# Substitutions in a Helical Minibinder Against an ERAP1-like Domain

The starting design was a 94-residue minibinder that lay against its target mainly through helices 1 and 4. The target was an ERAP1-like C-terminal domain-containing protein from Adineta steineri, possibly a single domain of it.

Target sequence: MYSQDNVRMQDAYIGFGGCASSRVGRDIVWRFLQKNWIKLVERFSENSRFLIVFVESCLSNFVDEKIASQIQSFFDSANISTVTRAVKQVVETIHMRSRVLKRDSKAIEEYFKEK

Starting binder sequence: SEEEDEEFDEVVFAFLDIMAIVDIMDVLLEMSGEDAKKKIKKEMRKKVKKKMKSKSFKKIMKKAKKLEKKNSALKIIIKGLRKTLPKLIKEIEN

In silico complex, binder last:
Amino acid sequence: MYSQDNVRMQDAYIGFGGCASSRVGRDIVWRFLQKNWIKLVERFSENSRFLIVFVESCLSNFVDEKIASQIQSFFDSANISTVTRAVKQVVETIHMRSRVLKRDSKAIEEYFKEK
Amino acid sequence: SEEEDEEFDEVVFAFLDIMAIVDIMDVLLEMSGEDAKKKIKKEMRKKVKKKMKSKSFKKIMKKAKKLEKKNSALKIIIKGLRKTLPKLIKEIEN
């Protein structure tokens, strides 16, 4: 019996998701992206969907507002329209994750206050 | 080191080339009727196998194994990328 399973883009990006799930991995991936952005655009210019998913996969797990600002500034100066929406989404996701982290940290702190 | 950074970049691009082929295949499969899917998988399997058998790809994978042993931070990235390839091969293997 033949398998009819389709290869999905989610399966192809499992490596990216795993790499960006740790703080060290996120930092390495961010440095790679900044250094090689021009090459990435040139190499994958006919596959803008791939570039969009790559940016989202690499950067959406950050929680540091300073990193969100750095991301926004970098892509503003790069002026590549194909990823503008993805970058906006990433920055909003990081802001949201930062707010959730602050809320949960405060709740955990209050839970452990003694009497 | 600067040499390790350049080798790391080469490794990442080699994996990205494979993943971009998979991305194109995924789009084509979603747009196709069941009759065409078998042919699309066969053609994409050929493209991925040809890329992976190339001298340049094999040379880059040797560099990747060396980097994993030398640099624990880069190991995280390279190991994650390498886990993707067997899954892709299984999905397109006949």

On binder helix 1, Phe8, Val12, Phe13, Leu16 and Ala20 covered an aromatic surface formed by target Phe16, Phe32, Phe44, Phe50 and Phe54. Binder Asp9, Asp17 and Asp23 formed salt bridges with target Lys35, Arg43 and Arg49, respectively. On helix 4, Leu74, Ile77 and Leu81 rested against a patch that included target Phe16, Cys19 and Ile28.

All structures and binding effects here were predicted, not measured, and may be mistaken. Each design was built from and compared with the best so far, called the reference.

## Design 1: V12I

The sequence containing V12I was predicted to bind about as tightly as the starting design, which remained the reference. Val12 had packed against target Phe32, and isoleucine, one carbon larger, also reached target Phe16. Binder Glu6 gained a salt bridge with target Lys35, but these additions brought no evident benefit.

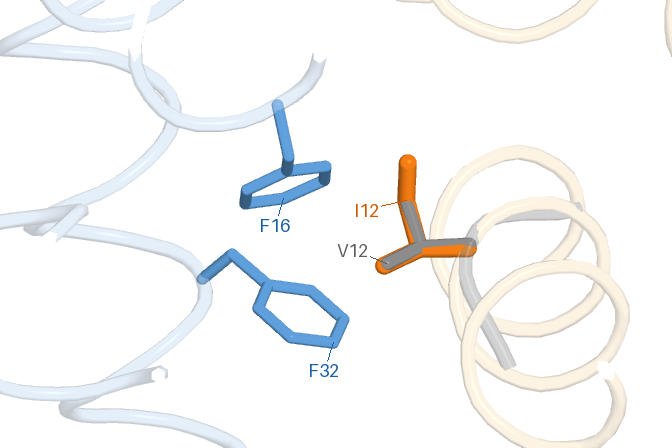
V12I beside target Phe16 and Phe32, with the old side chain gray, the new one orange and target residues blue. Throughout, dashed lines are the polar contacts of just the one model drawn; only those that persist from model to model count as bonds in the text.

## Design 2: I77V

With I77V in the sequence, predicted affinity was much higher, and this design became the reference. On helix 4, Ile77 had touched target Cys19, Gly25 and Ile28; valine exchanged the Gly25 contact for one with Val29. The shorter side chain may have let the helix settle more comfortably, although binder Thr84 lost contact with target Ala12.

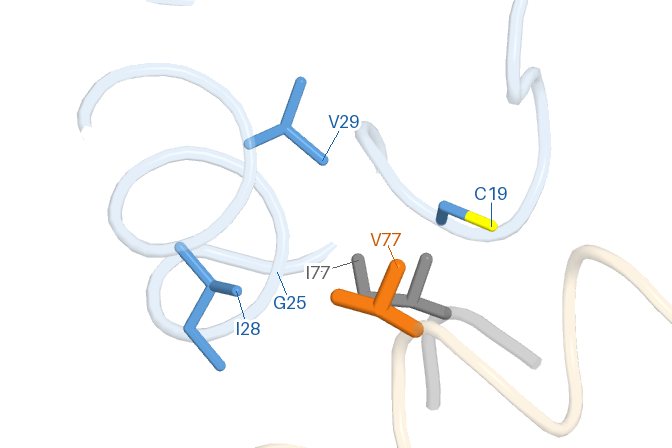
I77V with target Cys19, Gly25, Ile28 and Val29.

## Design 3: L16F and A20K

The L16F/A20K form performed far worse than the reference in the prediction. Leu16 had sat among the target's phenylalanines, with Ala20 against target Phe44 and Phe50. No reliable bound arrangement emerged for the variant. A rigid ring could have crowded this cluster, or lysine could have brought bulk and charge into it; the design did not separate these possibilities.

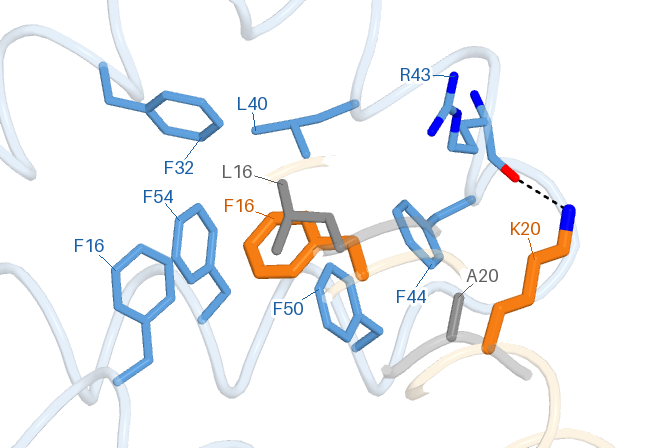
L16F and A20K among target Phe16, Phe32, Phe44, Phe50 and Phe54.

## Design 4: D9Q and I76M

The sequence containing D9Q and I76M was expected to bind far more loosely. Asp9 had paired with target Lys35 and hydrogen-bonded to target Asn36, while Ile76 touched target Val24. The variant could not be placed with confidence. Neutral glutamine cannot form the salt bridge, a plausible cause, though the flexible methionine may also have contributed.

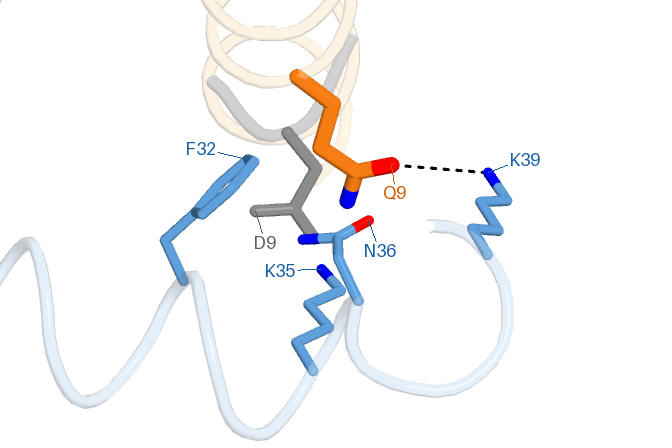
D9Q near target Phe32, Lys35, Asn36 and Lys39.

## Design 5: D23H and K37R

Once D23H and K37R were present, computed affinity was higher, and both were carried into a new reference. His23 gave up aspartate's salt bridge with target Arg49, instead packing against Arg49 and Phe50 and hydrogen-bonding to the Phe50 backbone. Binder Val27 lost its Arg49 contact. Position 37, on helix 2, made no lasting target contact in either form, so histidine was the likelier contributor, though it was not tested alone.

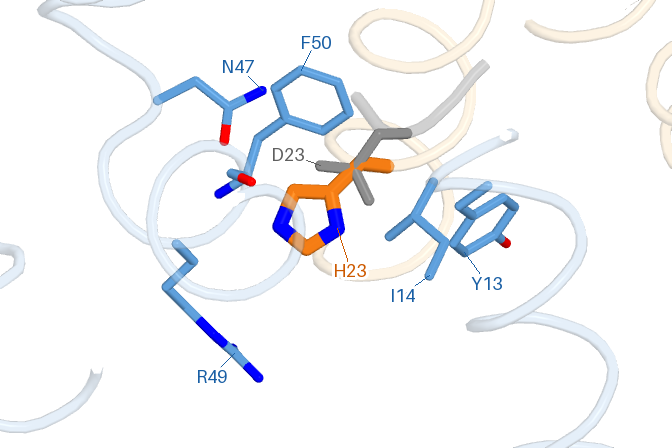
D23H with target Asn47, Arg49 and Phe50.

## Design 6: D17K

Against the target, the D17K form was predicted to perform far worse than the reference. Asp17 had formed a salt bridge with target Arg43, whereas the lysine variant had no dependable docking position. Reversing the charge probably turned attraction into repulsion.

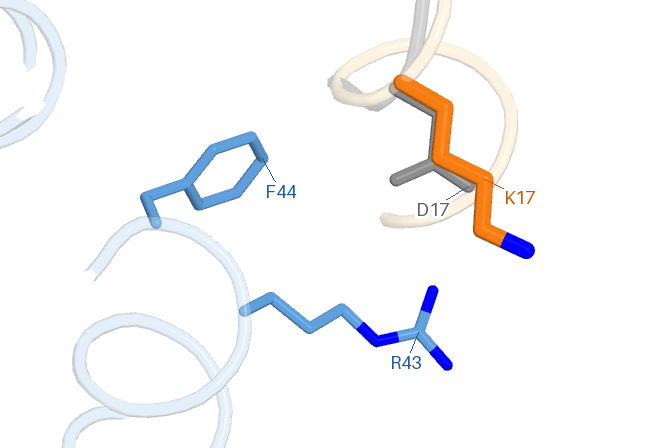
D17K beside target Arg43 and Phe44.

## Design 7: F8V and H23W

The sequence containing F8V and H23W bound much more loosely in the model. Phe8 had covered target Ile28 and Phe32, and the smaller valine held neither. Trp23 added contacts with target Tyr13, Val53 and Asn47 but lacked histidine's backbone hydrogen bond. Either loss could have mattered, and wider contact at position 23 did not rescue the design.

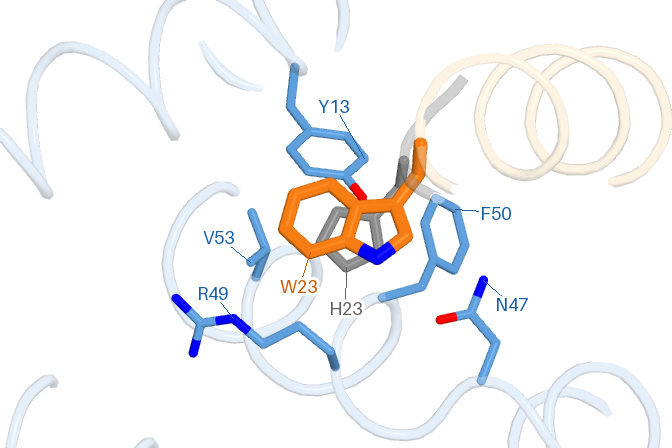
H23W with target Tyr13, Asn47, Arg49, Phe50 and Val53.

## Design 8: V12L

With V12L, predicted affinity was much lower. In the reference, Val12 touched target Phe16 and Phe32. Leucine kept only Phe32, and binder Phe8 lost its own contact with that ring. Since isoleucine had been tolerated, shape probably mattered more than size: valine and isoleucine branch at the beta carbon, leucine one carbon farther out.

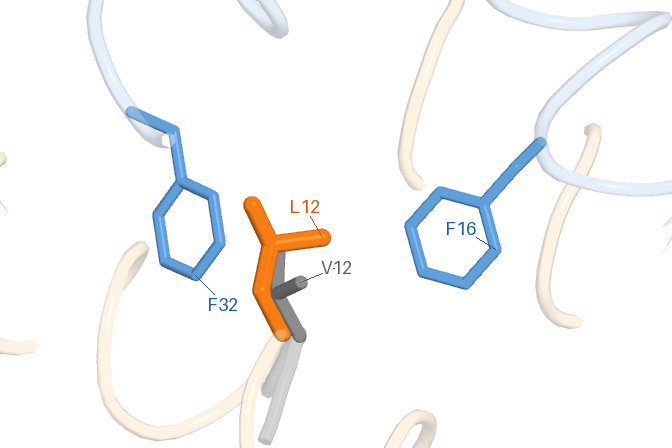
V12L beside target Phe16 and Phe32.

## Design 9: D5K and D17E

The D5K/D17E form fell far below the reference in predicted binding. Position 5 only grazed target Lys35 before and after, although lysine placed like charges near each other. Glu17 kept its negative charge but merely brushed target Arg43 and Phe44, losing the salt bridge. Together with D17K, this suggested that both the charge and the length of aspartate mattered, with D5K a possible additional cost.

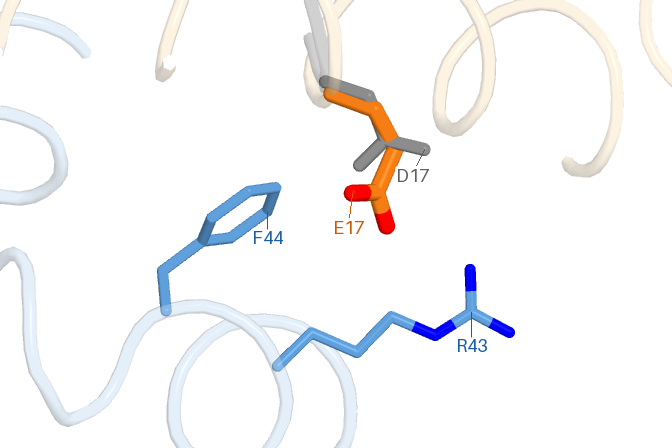
D17E near target Arg43 and Phe44.

## Design 10: M19I and E91Q

The sequence containing M19I and E91Q was predicted to bind with essentially unchanged tightness, and the reference stood. Met19 had touched target Tyr13 and Phe50; isoleucine touched Ile14 and Phe50, trading one hydrophobic contact for another. On helix 5, Glu91 had rested on target Met9, which glutamine barely reached.

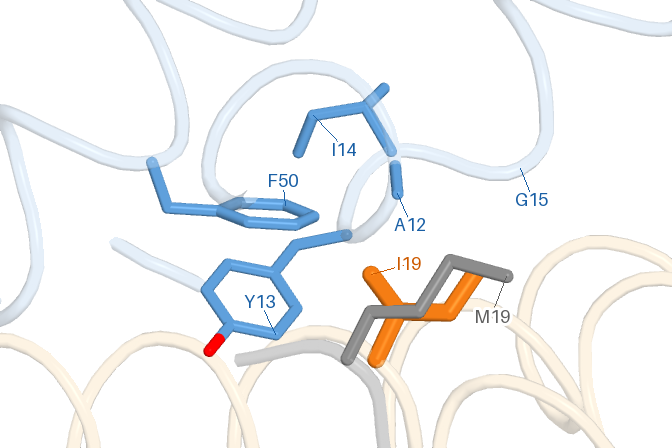
M19I with target Tyr13, Ile14 and Phe50.

## Design 11: L16K

Once L16K was introduced, expected affinity was far lower. Leu16 had packed against target Phe32, Phe44, Phe50 and Phe54, and no credible complex was obtained with lysine. Burying a charge among aromatic rings without an acidic partner is costly, which probably explained the result.

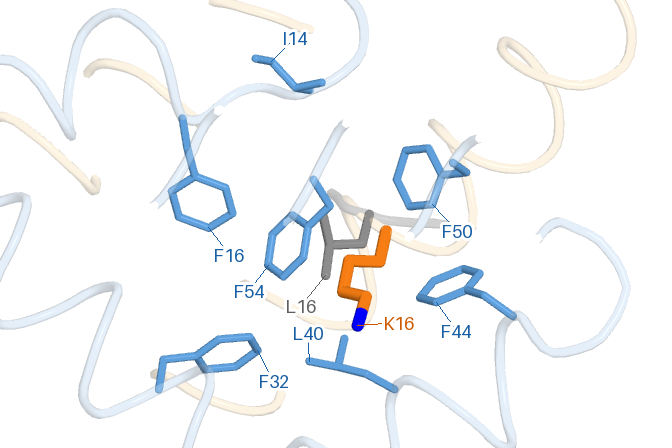
L16K laid onto the earlier design's pose, among target Phe16, Phe32, Phe44, Phe50 and Phe54.

## Design 12: M19L and E91R

The M19L/E91R form was computed to perform on a par with the reference and was not retained. Leu19 kept methionine's contact with target Phe50 but lost Tyr13, while Arg91 left target Met9 and only skimmed Val7. Tolerance of a charge reversal suggested that position 91 contributed little.

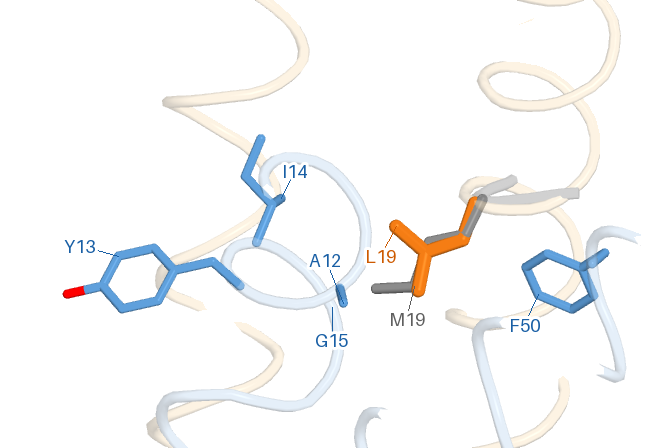
M19L with target Tyr13, Ile14 and Phe50.

## Design 13: A73L and L81V

The sequence containing A73L and L81V was predicted to bind more loosely. Position 73 stayed at the fringe of target Val24 and Ile28 despite its added bulk. Val81 still touched target Phe16, as leucine had, but binder Leu88 lost target Ala12. The shorter valine may have filled its space less well, though the contacts did not establish a cause.

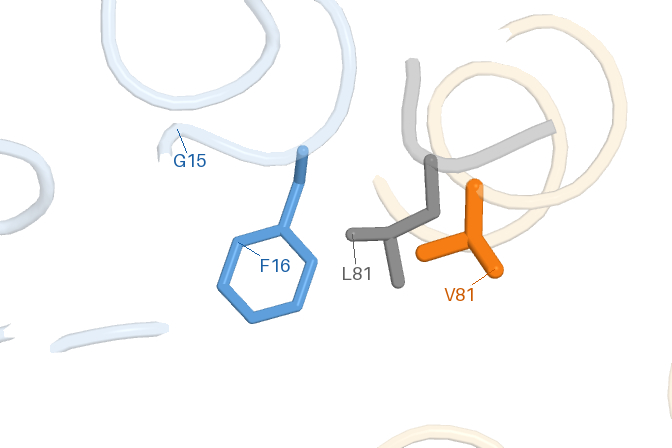
L81V beside target Gly15 and Phe16.

## Design 14: V22I and G80L

With V22I and G80L, modelled affinity was much lower. Ile22 lost valine's contact with target Tyr13. Gly80 had lain just within reach of target Gly15 and Cys19, whereas leucine pressed on Gly18 and Cys19, and binder Val77 lost target Val29. A large side chain here may have wedged the helices apart, but V22I could share responsibility.

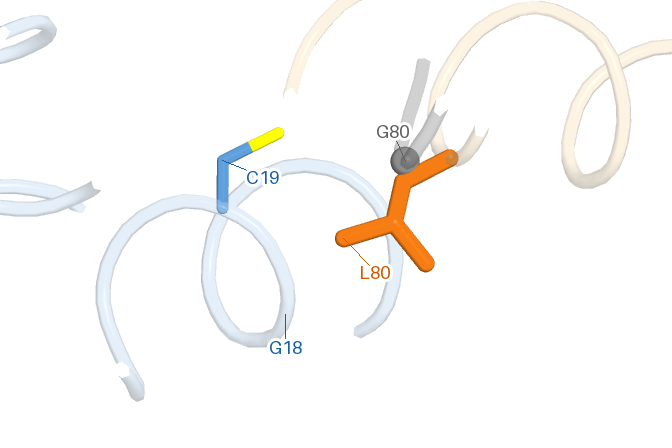
G80L against target Gly18 and Cys19.

## Design 15: L74A and V77L

The L74A/V77L form performed worse than the reference in the prediction. Alanine lost the contact that Leu74 had made with target Ile28. Leu77 kept target Cys19 and Ile28 but not Val29, and binder Val12 lost target Phe16. The result was consistent with a preference for compact valine at 77, although shortening residue 74 could also explain it.

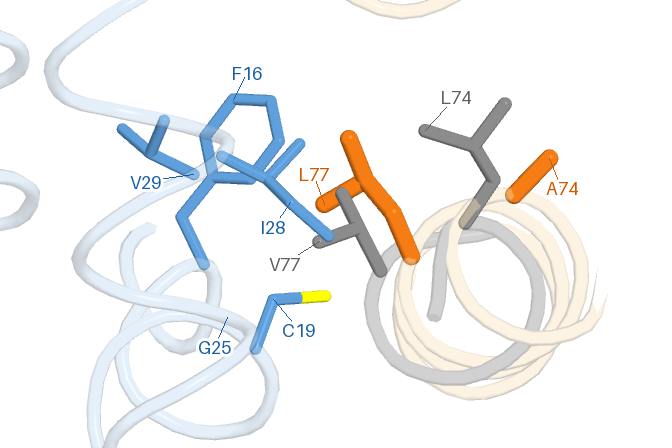
L74A and V77L with target Cys19, Gly25, Ile28 and Val29.

## Design 16: M19I and L85H

The sequence containing M19I and L85H was predicted to bind more tightly and became the reference. Ile19 lost target Tyr13 and barely met Phe50. His85, in a loop, lightly touched target Gly15, where leucine had made no steady contact.

The binder also shifted. Its Ala73 and Ile76 took over packing on target Ile28 from Leu74 and Val77, Val27 regained target Arg49, and Phe8 left target Phe32. Because M19I had given no gain alongside E91Q, His85 or the combination may have favored this new seating.

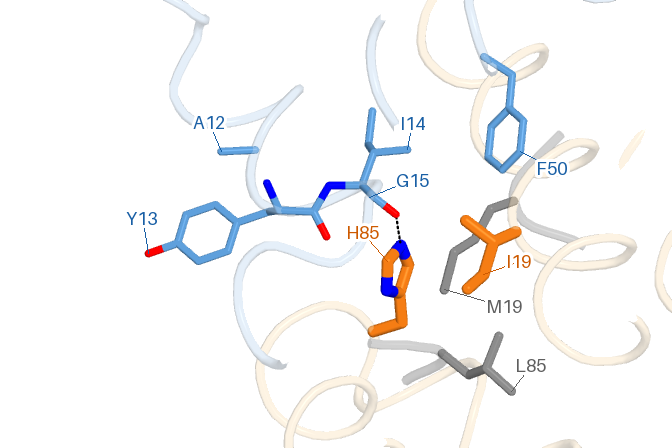
M19I and L85H with target Tyr13, Ile14, Gly15 and Phe50.

## Design 17: I76Y

Once I76Y was present, predicted affinity was lower. Tyrosine touched target Val24 and Ile28, just as isoleucine had, so the contacts did not explain the decline. A branched aliphatic side chain may simply have fitted this patch better.

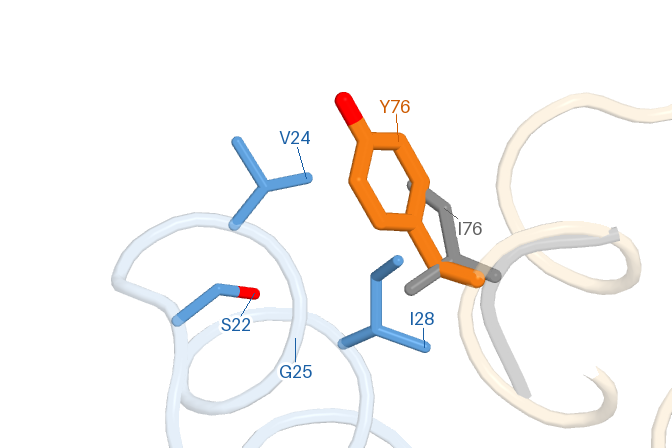
I76Y beside target Val24, Gly25 and Ile28.

## Design 18: K83T

The K83T form was predicted to perform about as well as the reference, which was kept. Lys83 had only grazed target Gly18 and Ser21, and threonine made no persistent contact. Binder Thr84 gained a hydrogen bond to the target Gly18 backbone while Val27 lost target Arg49, changes that may have offset each other.

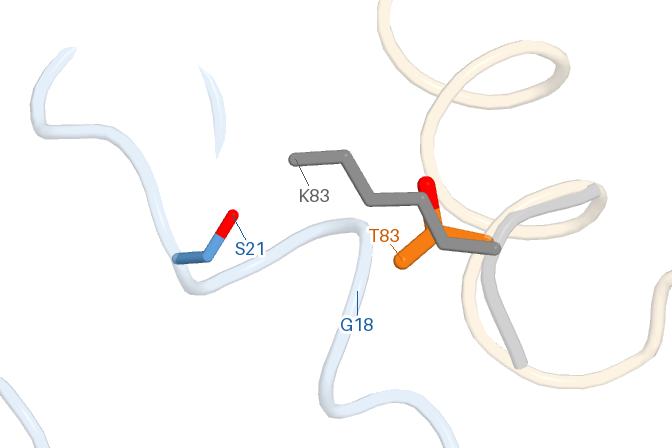
K83T near target Gly18 and Ser21.

## Design 19: D9W and I19S

The sequence containing D9W and I19S was expected to bind far more loosely. Its placement on the target was too uncertain to interpret. Tryptophan could not reproduce the Asp9 salt bridge with target Lys35, while serine replaced an isoleucine that scarcely touched target Phe50. Losing Asp9 seemed the likelier cause, although neither substitution was isolated.

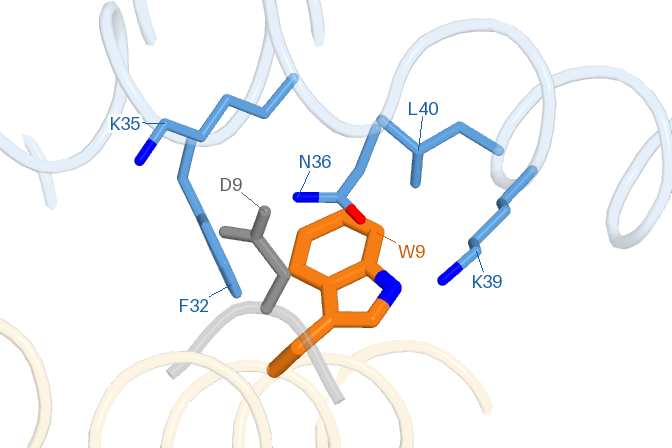
D9W with target Phe32, Lys35, Asn36 and Lys39.

## The final design and the target's preferences

Design 16 was the best overall, carrying M19I, D23H, K37R, I77V and L85H. It was predicted to bind far better than the starting design, with a confidently modelled interface.

Final binder sequence: SEEEDEEFDEVVFAFLDIIAIVHIMDVLLEMSGEDARKKIKKEMRKKVKKKMKSKSFKKIMKKAKKLEKKNSALKIVIKGLRKTHPKLIKEIEN

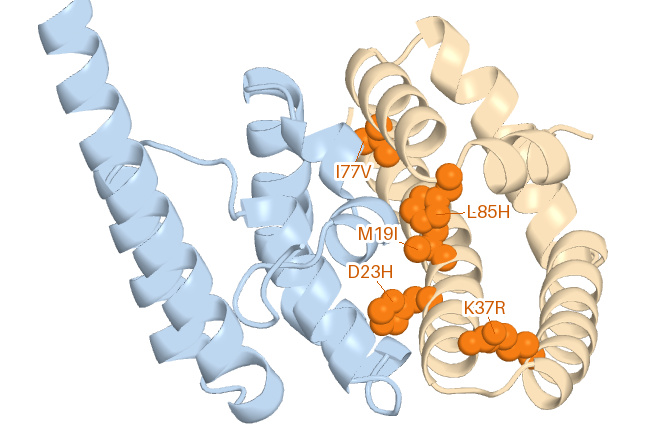
The final complex, with the target pale blue, the binder pale orange and side chains that differ from the start as orange spheres.

The predictions favored a closely fitted hydrophobic face on binder helix 1: valine or isoleucine at 12, leucine at 16 and small alanine at 20, all against the target's phenylalanines. Binder Phe13 also made broad contact but was never varied. At the edges, they favored Asp9 facing target Lys35 and Asn36, Asp17 facing target Arg43, and His23 against target Arg49 and Phe50.

On helix 4, they favored isoleucine at 76 against target Val24 and Ile28, compact valine at 77 against target Cys19, and leucine at 81 against target Phe16. Binder positions 19, 83 and 91 appeared more permissive.

The clearest substitutions to avoid were lysine at binder position 16 or 17 and leucine at 12. Paired substitutions also cautioned against removing Asp9, lengthening Asp17, shrinking Phe8 or enlarging Ala20 and Gly80. Throughout, the predictions favored matching shape and well-placed charge over added bulk.